# Side-chain swaps in a minibinder against a ribosomal L23/L25 protein

Our target is a ribosomal protein L23/L25 N-terminal domain-containing protein from Boreoeutheria, and the sequence we use may be just one domain of it. The site consists of two helical stretches and their adjoining loops, where hydrophobic and charged side chains lie close together.

Here is the target: MAPKAKKETPAPPKAEAKAKALKAKKAVVKEERPRRNKLDCYAIIKFPLTTESAMKKMEDNTLVSIVDVKASKHQTKQAVKKLYDIDVAKVNTLIRPDGEKKAYVQLAPDYDALDVVDKIGII

And here is our starting minibinder, 88 residues long: NLLYRVTYRMRELFMPDVSEREFPVLYRLMEDFMRHASERNLSRLAAEYADRFIRLTGQSEERRYSFAVFFRLTYRLYMMIYRRLLHQ

Nothing here has been assayed, so every structure and every effect on binding is a model's prediction.

One part of the target site runs from Thr50 to Glu59, the other from Asp112 to Ile123. The binder meets them with helices 1 and 4 and nearby loop residues. We compare each variant with the baseline, meaning the best design up to that point.

## p.Pro24Ala + p.Leu56Glu

We begin with p.Pro24Ala + p.Leu56Glu, and the modelled interface improves. These binder positions, in helices 2 and 3, have no lasting contact with the target before or after. Alanine suits a helix better than proline, and glutamate suits solvent better than leucine, so the benefit may come through the binder's own fold. We cannot separate the swaps, and both enter the baseline.

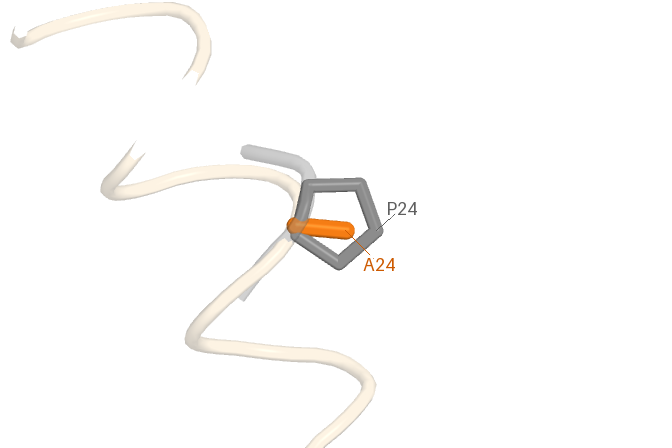
Here is p.Pro24Ala, old side chain gray and new one orange; target residues, blue in these close-ups, are too distant to appear. Throughout, dashed lines are the polar contacts of just the one model drawn; a bond that most other predictions lack is treated as absent in the text.

## p.Phe70Val + p.Arg84Glu

The variant p.Phe70Val + p.Arg84Glu gives a large predicted loss. In the baseline's helix 4, Phe70 rests against target Met55, and Arg84 forms a salt bridge with target Asp118. The variant cannot be placed reliably, so its contacts are unknown. Valine may leave a gap, and glutamate would bring a negative charge toward an aspartate; either could be responsible.

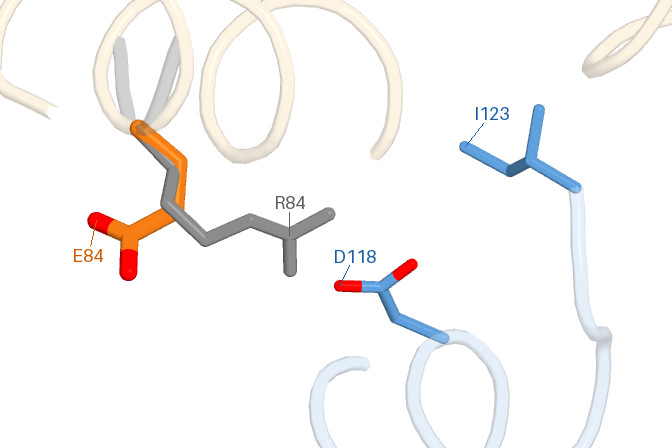
The p.Arg84Glu swap appears with target Asp118 and Ile123, the variant superimposed on the earlier pose.

## p.Arg72Lys

With p.Arg72Lys, the modelled interface deteriorates. Both side chains reach from helix 4 to form a salt bridge with target Glu59. Around that glutamate, however, binder Leu73 loses its packing and binder Tyr65 gains a hydrogen bond. Charge alone is apparently not enough, and arginine's longer reach and broad guanidinium group may hold Glu59 in a more favorable arrangement.

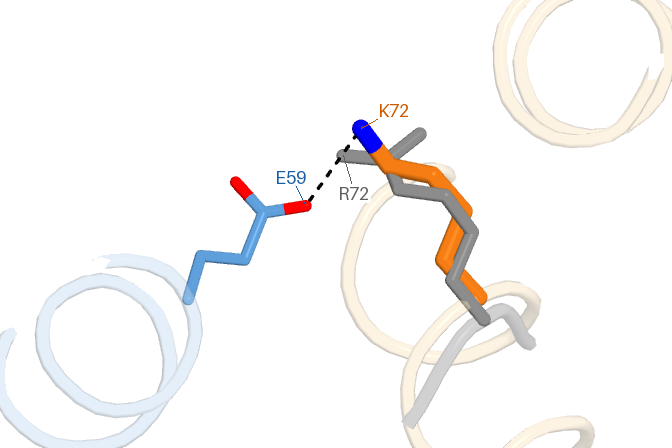
We see p.Arg72Lys beside target Glu59.

## p.Ser66Tyr + p.Arg72Trp

Next comes p.Ser66Tyr + p.Arg72Trp, a large predicted loss. In the baseline's helix 4, Ser66 sits against target Glu52 and hydrogen-bonds to it, while Arg72 pairs with target Glu59. No dependable pose emerges for the variant. Tyrosine may be too bulky for the serine's place, and tryptophan cannot supply the arginine's charge, but we cannot apportion the damage.

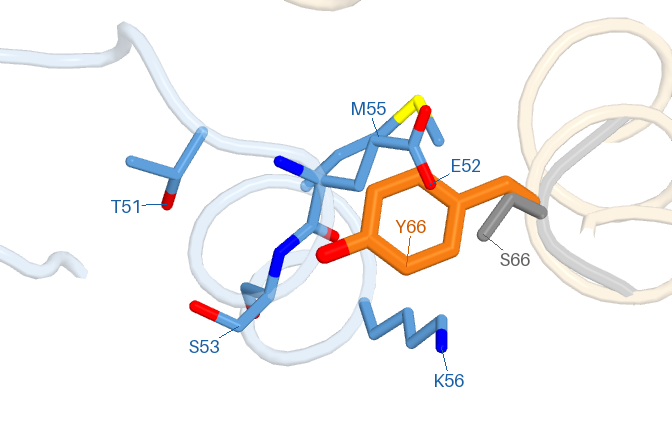
With the variant overlaid on the earlier pose, p.Ser66Tyr is shown among target Thr51, Glu52, Ser53, Met55 and Lys56.

## p.Arg5Phe + p.Ser43Asp

The pair p.Arg5Phe + p.Ser43Asp brings a predicted gain. In binder helix 1, Arg5 only grazes target Ile123, whereas phenylalanine packs against it. Binder position 43, in helix 3, makes no persistent target contact with either side chain. An aromatic ring meeting a hydrophobic isoleucine is a plausible explanation, although neither swap is tested alone. We carry both forward.

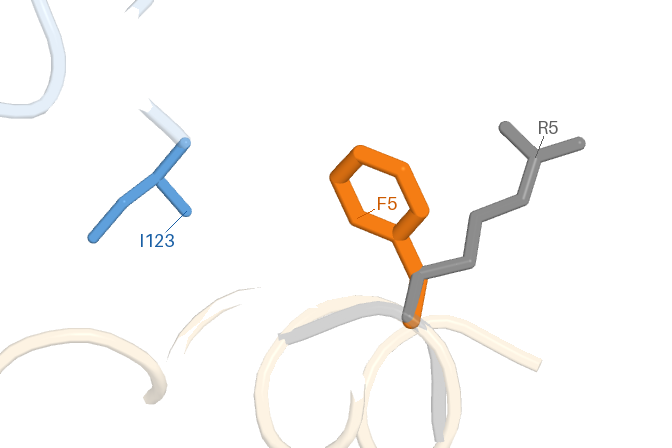
Target Ile123 is drawn with p.Arg5Phe, the old binder superimposed on the new pose.

## p.Ile81Arg

With p.Ile81Arg, the modelled interface improves. The isoleucine in helix 4 scarcely reaches target Asp118. Arginine forms a salt bridge there and also hydrogen-bonds to the backbone of target Ile123, so a long, positive hydrogen-bond donor seems well matched to this spot. Elsewhere, binder Phe14 gains packing with target Met58 and binder Ser66 with target Glu52, while binder Leu73 parts from target Leu114. Arg81 joins the baseline.

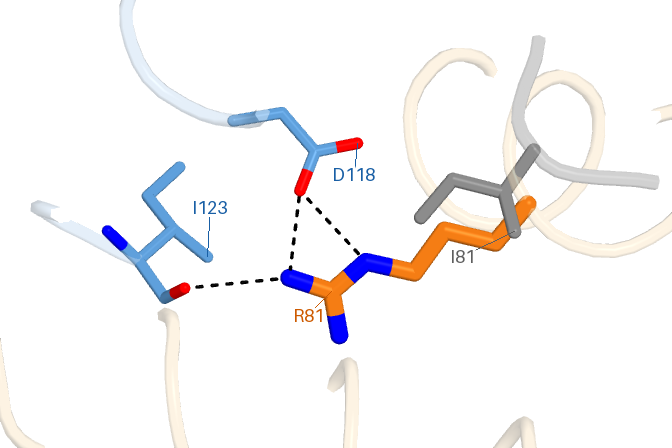
This view shows p.Ile81Arg with target Asp118 and Ile123.

## p.Arg63Pro + p.Leu73Trp

Under p.Arg63Pro + p.Leu73Trp, the modelled interface deteriorates sharply. The baseline's loop residue Arg63 pairs with target Glu52, and its helix 4 residue Leu73 nestles among target Met55, Met58 and Glu59. The variant's placement is too uncertain to read contacts from. Proline removes a charge and restricts the loop, while tryptophan may overfill the leucine's space; either or both could matter.

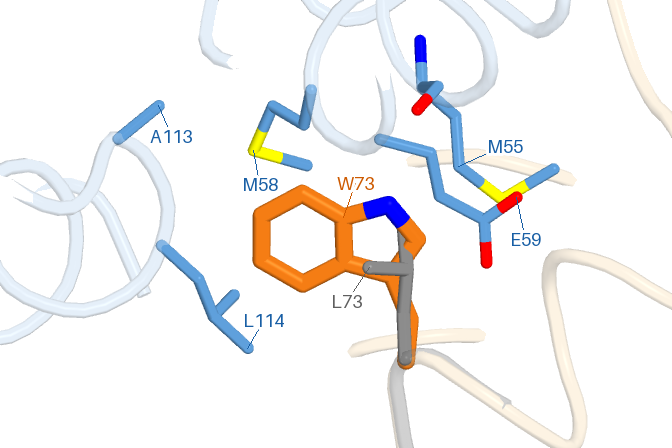
The variant is laid over the earlier pose to show p.Leu73Trp with target Met55, Met58, Glu59, Ala113 and Leu114.

## p.Phe70Tyr

The swap p.Phe70Tyr leaves the prediction about level. Either ring packs from helix 4 against target Met55, and binder Met15 now touches that methionine too. The added hydroxyl finds no hydrogen-bond partner on the target, which may be why it offers no advantage. The baseline keeps phenylalanine.

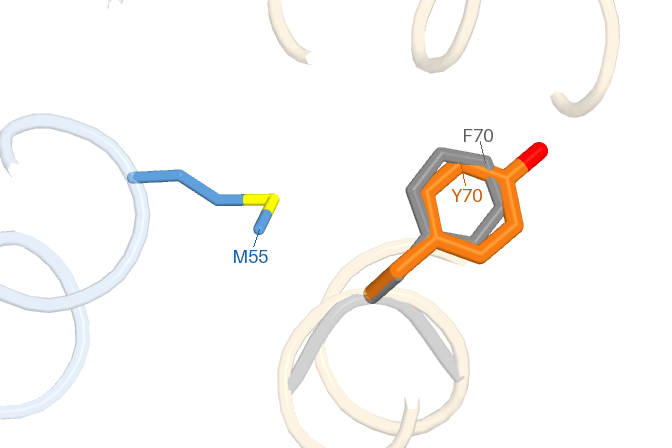
Here p.Phe70Tyr is drawn next to target Met55.

## p.Phe14Trp

For p.Phe14Trp, there is no real predicted gain or loss. Phe14, in binder helix 1, lies against target Thr50, Met55 and Met58, and tryptophan extends that coverage to Ala54. Meanwhile binder Arg9 loses its hydrogen bond to the backbone of target Ile122, and binder Ser66 its packing with target Glu52. These changes may cancel out, and we keep Phe14.

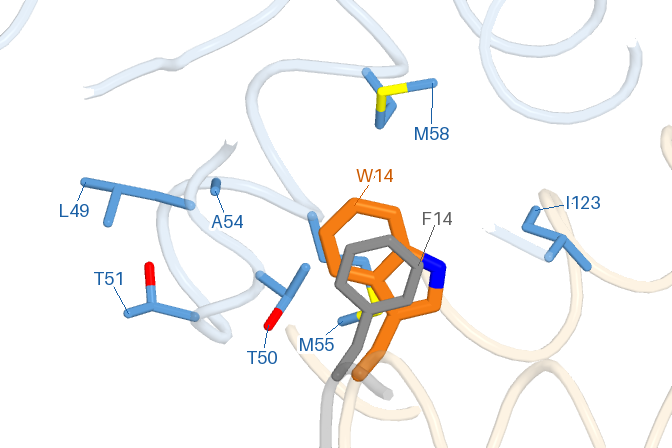
Around p.Phe14Trp, the target residues drawn include Thr50, Ala54, Met55 and Met58.

## p.Arg81Val

The variant p.Arg81Val produces a predicted loss. Short, nonpolar valine gives up both the salt bridge to target Asp118 and the hydrogen bond to the backbone of target Ile123. The packing that binder Phe14 and Ser66 acquired alongside Arg81 goes too. This supports our reading that the position rewards reach and positive charge.

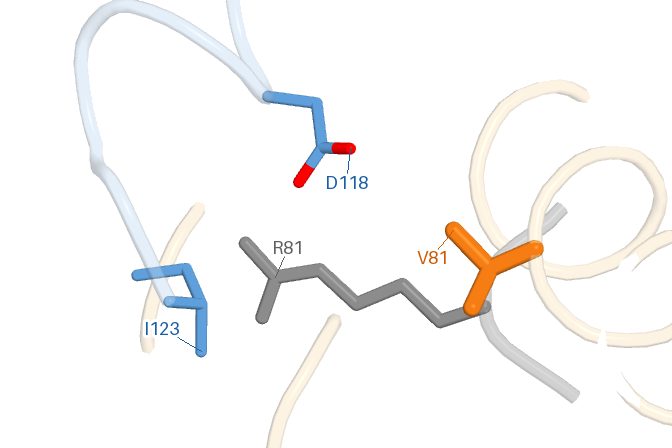
Target Asp118 and Ile123 accompany p.Arg81Val.

## p.Tyr65Val + p.Val69Asn

A large predicted loss follows p.Tyr65Val + p.Val69Asn. In binder helix 4, Tyr65 leans on target Lys56, and Val69 on target Met55, Lys56 and Glu59. Afterward neither position packs against the lysine, although asparagine keeps the valine's other neighbors and binder Met15 gains contact with target Met55. Uncovering the lysine's hydrocarbon stem may be costly, as may putting a polar amide against methionine. The two swaps are not tested separately.

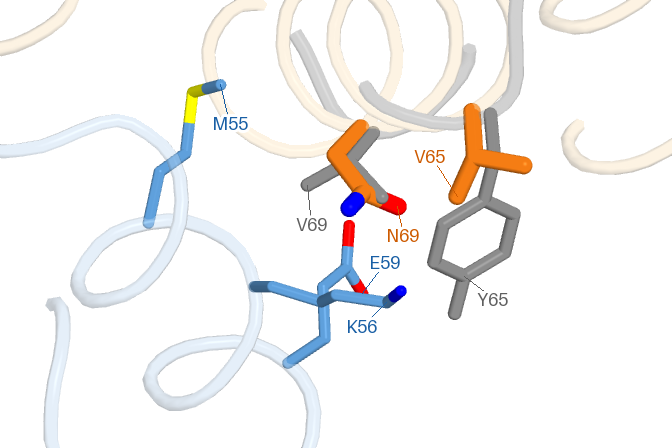
Both p.Tyr65Val and p.Val69Asn are shown with target Met55, Lys56 and Glu59.

## p.Val69Phe + p.Arg72Met

With p.Val69Phe + p.Arg72Met, the modelled interface deteriorates severely. In the baseline, compact Val69 fits against target Met55, Lys56 and Glu59, and binder Arg72 offsets that glutamate's charge. We have no trustworthy pose for the variant. Phenylalanine could crowd the target helix, and methionine cannot form a salt bridge, but their shares are unknown.

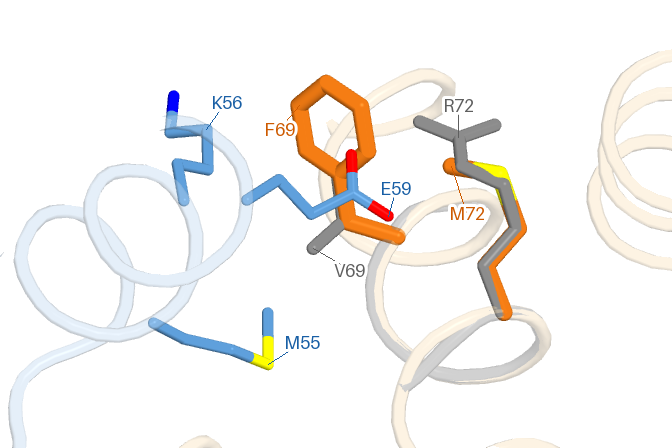
Superimposed on the earlier pose, p.Val69Phe + p.Arg72Met appears with target Met55, Lys56 and Glu59.

## p.Arg72Ala

On its own, p.Arg72Ala causes a large predicted loss. The salt bridge to target Glu59 disappears, leaving alanine in only marginal contact, and no other contact changes. That isolates binder position 72. Lysine keeps the charge and costs something, while alanine removes both charge and reach and costs much more, so the bridge is probably a mainstay of the interface.

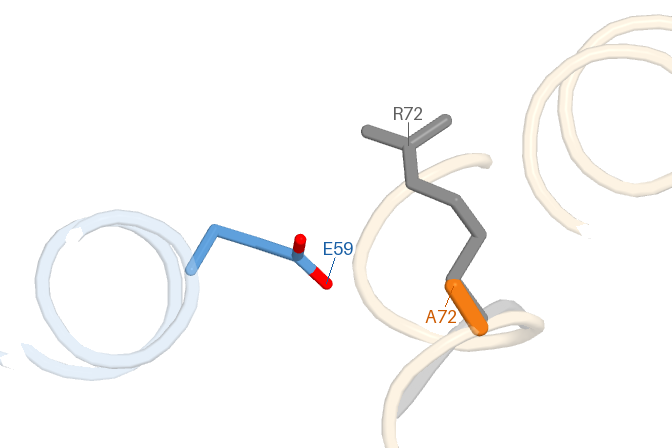
We see p.Arg72Ala with target Glu59.

## p.Leu77Met

The swap p.Leu77Met results in a predicted loss. From helix 4, leucine packs against target Asp118 and Ile123; methionine keeps these and also reaches target Leu114. But binder Phe14 loses its packing with target Met58, and binder Ser66 with target Glu52. Perhaps the longer chain shifts how the binder sits, or its flexibility makes it costlier to hold in place.

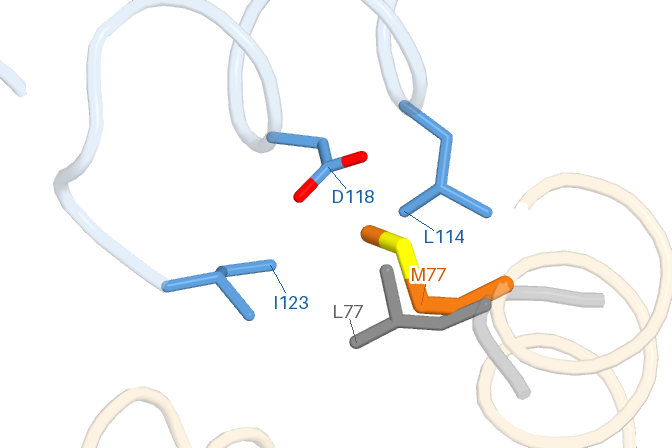
Here p.Leu77Met is shown with target Leu114, Asp118 and Ile123.

## p.Phe70Leu

With p.Phe70Leu, the modelled interface holds roughly steady. Leucine still rests on target Met55, and binder Met15 joins it there, just as in the tyrosine variant. Binder position 70 therefore seems not to need an aromatic ring, since a sizeable aliphatic side chain does about as well. The baseline stays as it is.

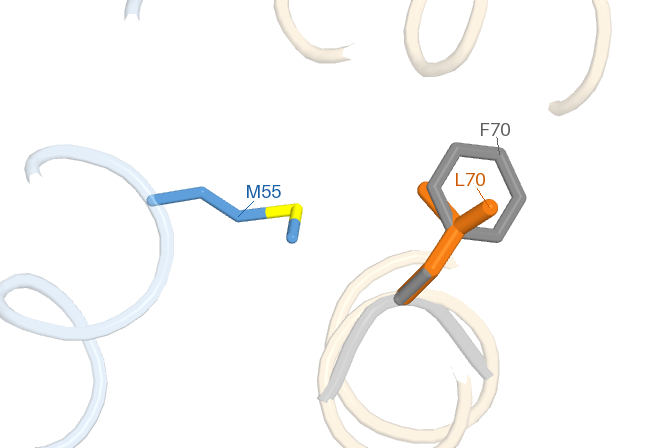
Target Met55 is drawn beside p.Phe70Leu.

## p.Leu13Ser

The prediction is much the same after p.Leu13Ser. In helix 1, leucine packs against target Thr50, Ile122 and Ile123. Serine gives that up but retains the backbone hydrogen bond to Thr50. Binder Phe14 trades target Met58 for Ile123, binder Met15 reaches target Met55, and binder Ser66 hydrogen-bonds to target Lys56, while binder Arg9 loses its bond to target Ile122. The new contacts may compensate for the lost ones. We keep leucine.

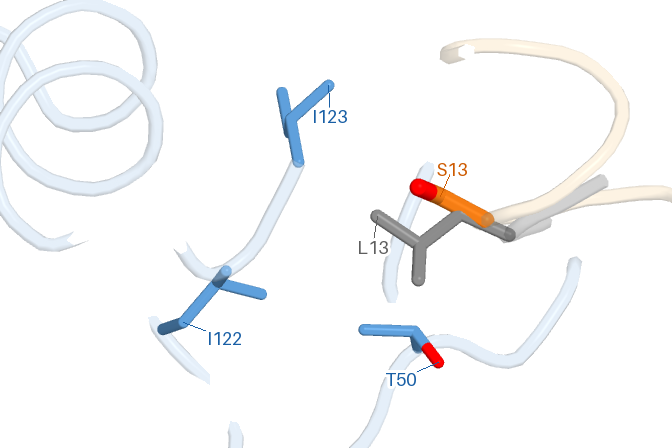
This view shows p.Leu13Ser with target Thr50, Ile122 and Ile123.

## p.Val69Ile + p.Arg81Ile

The combination p.Val69Ile + p.Arg81Ile gives a large predicted loss. Binder Ile69 keeps the valine's neighbors, target Met55, Lys56 and Glu59, but binder Ile81 loses the arginine's links to target Asp118 and Ile123. Other contacts rearrange: binder Arg9, for example, moves its hydrogen bond from the backbone of target Ile122 to that of Gly121. Earlier variants suggest that removing Arg81 explains part of the loss. Extra bulk at binder position 69 may add to it, though that swap is not isolated.

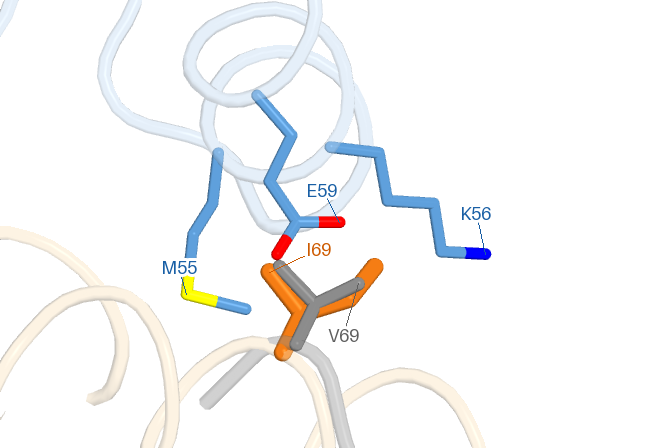
The p.Val69Ile swap appears among target Met55, Lys56 and Glu59.

## p.Leu77Tyr

With p.Leu77Tyr, the modelled interface deteriorates. Tyrosine keeps the leucine's packing against target Asp118 and Ile123, adds target Leu114, and hydrogen-bonds to Asp118. However, binder Arg9 and Arg81 lose their hydrogen bonds to the target backbone at Ile122 and Ile123, respectively. As with methionine, a longer side chain seems to win local contacts at the expense of others.

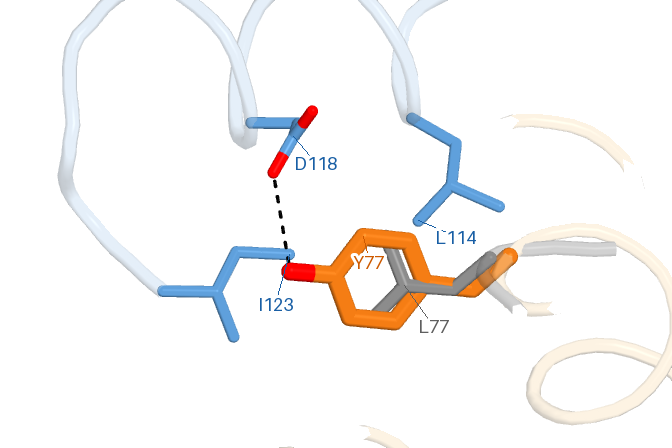
Target Leu114, Asp118 and Ile123 are drawn around p.Leu77Tyr.

## The design with p.Arg5Phe + p.Pro24Ala + p.Ser43Asp + p.Leu56Glu + p.Ile81Arg

Our best design carries these five swaps and represents a large predicted gain over the start, with a confidently modelled interface.

Here is its sequence: NLLYFVTYRMRELFMPDVSEREFAVLYRLMEDFMRHASERNLDRLAAEYADRFIRETGQSEERRYSFAVFFRLTYRLYMMRYRRLLHQ

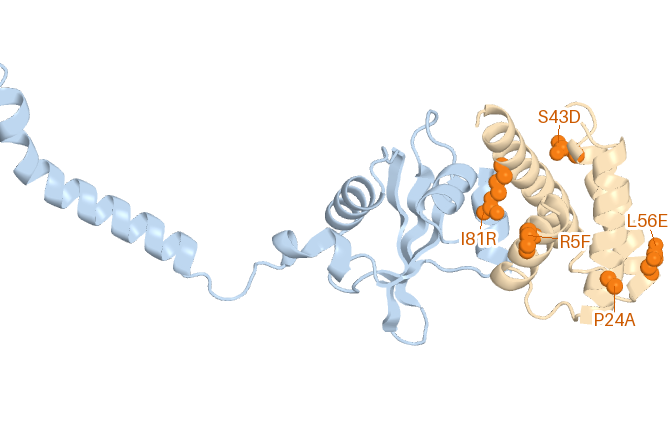
The whole final complex has the target in pale blue and the binder in pale orange, with orange spheres marking side chains that differ from the start.

So what does this target want from a binder? The predictions favor a hydrophobic center bordered by arginines that meet the target's acidic residues. The clearest evidence is for binder Arg72, opposite target Glu59, and binder Arg81, which reaches target Asp118 and the Ile123 backbone. Binder Arg63 also pairs with target Glu52, and binder Arg84 with target Asp115 and Asp118, though neither is tested alone.

In the center, binder Phe14, Val69, Phe70 and Leu73 cover target Met55, with Phe14 and Leu73 also meeting target Met58. Binder position 14 accepts tryptophan, 70 accepts tyrosine or leucine, and 13, which hydrogen-bonds through the backbone, tolerates serine. At binder position 77, leucine is preferred to the longer alternatives tried. Paired swaps suggest, less firmly, keeping the binder's Tyr65 against target Lys56, a small hydrogen-bonding residue at 66, and modest aliphatic side chains at 69 and 73. Positions away from the interface can help too, possibly by supporting the fold.

The predictions argue against shortening or neutralizing the bridging arginines and, more tentatively, against placing an acid opposite target Asp118 or forcing large rings into binder positions 66, 69 and 73. They also discourage extra bulk that adds a local contact while disturbing contacts elsewhere.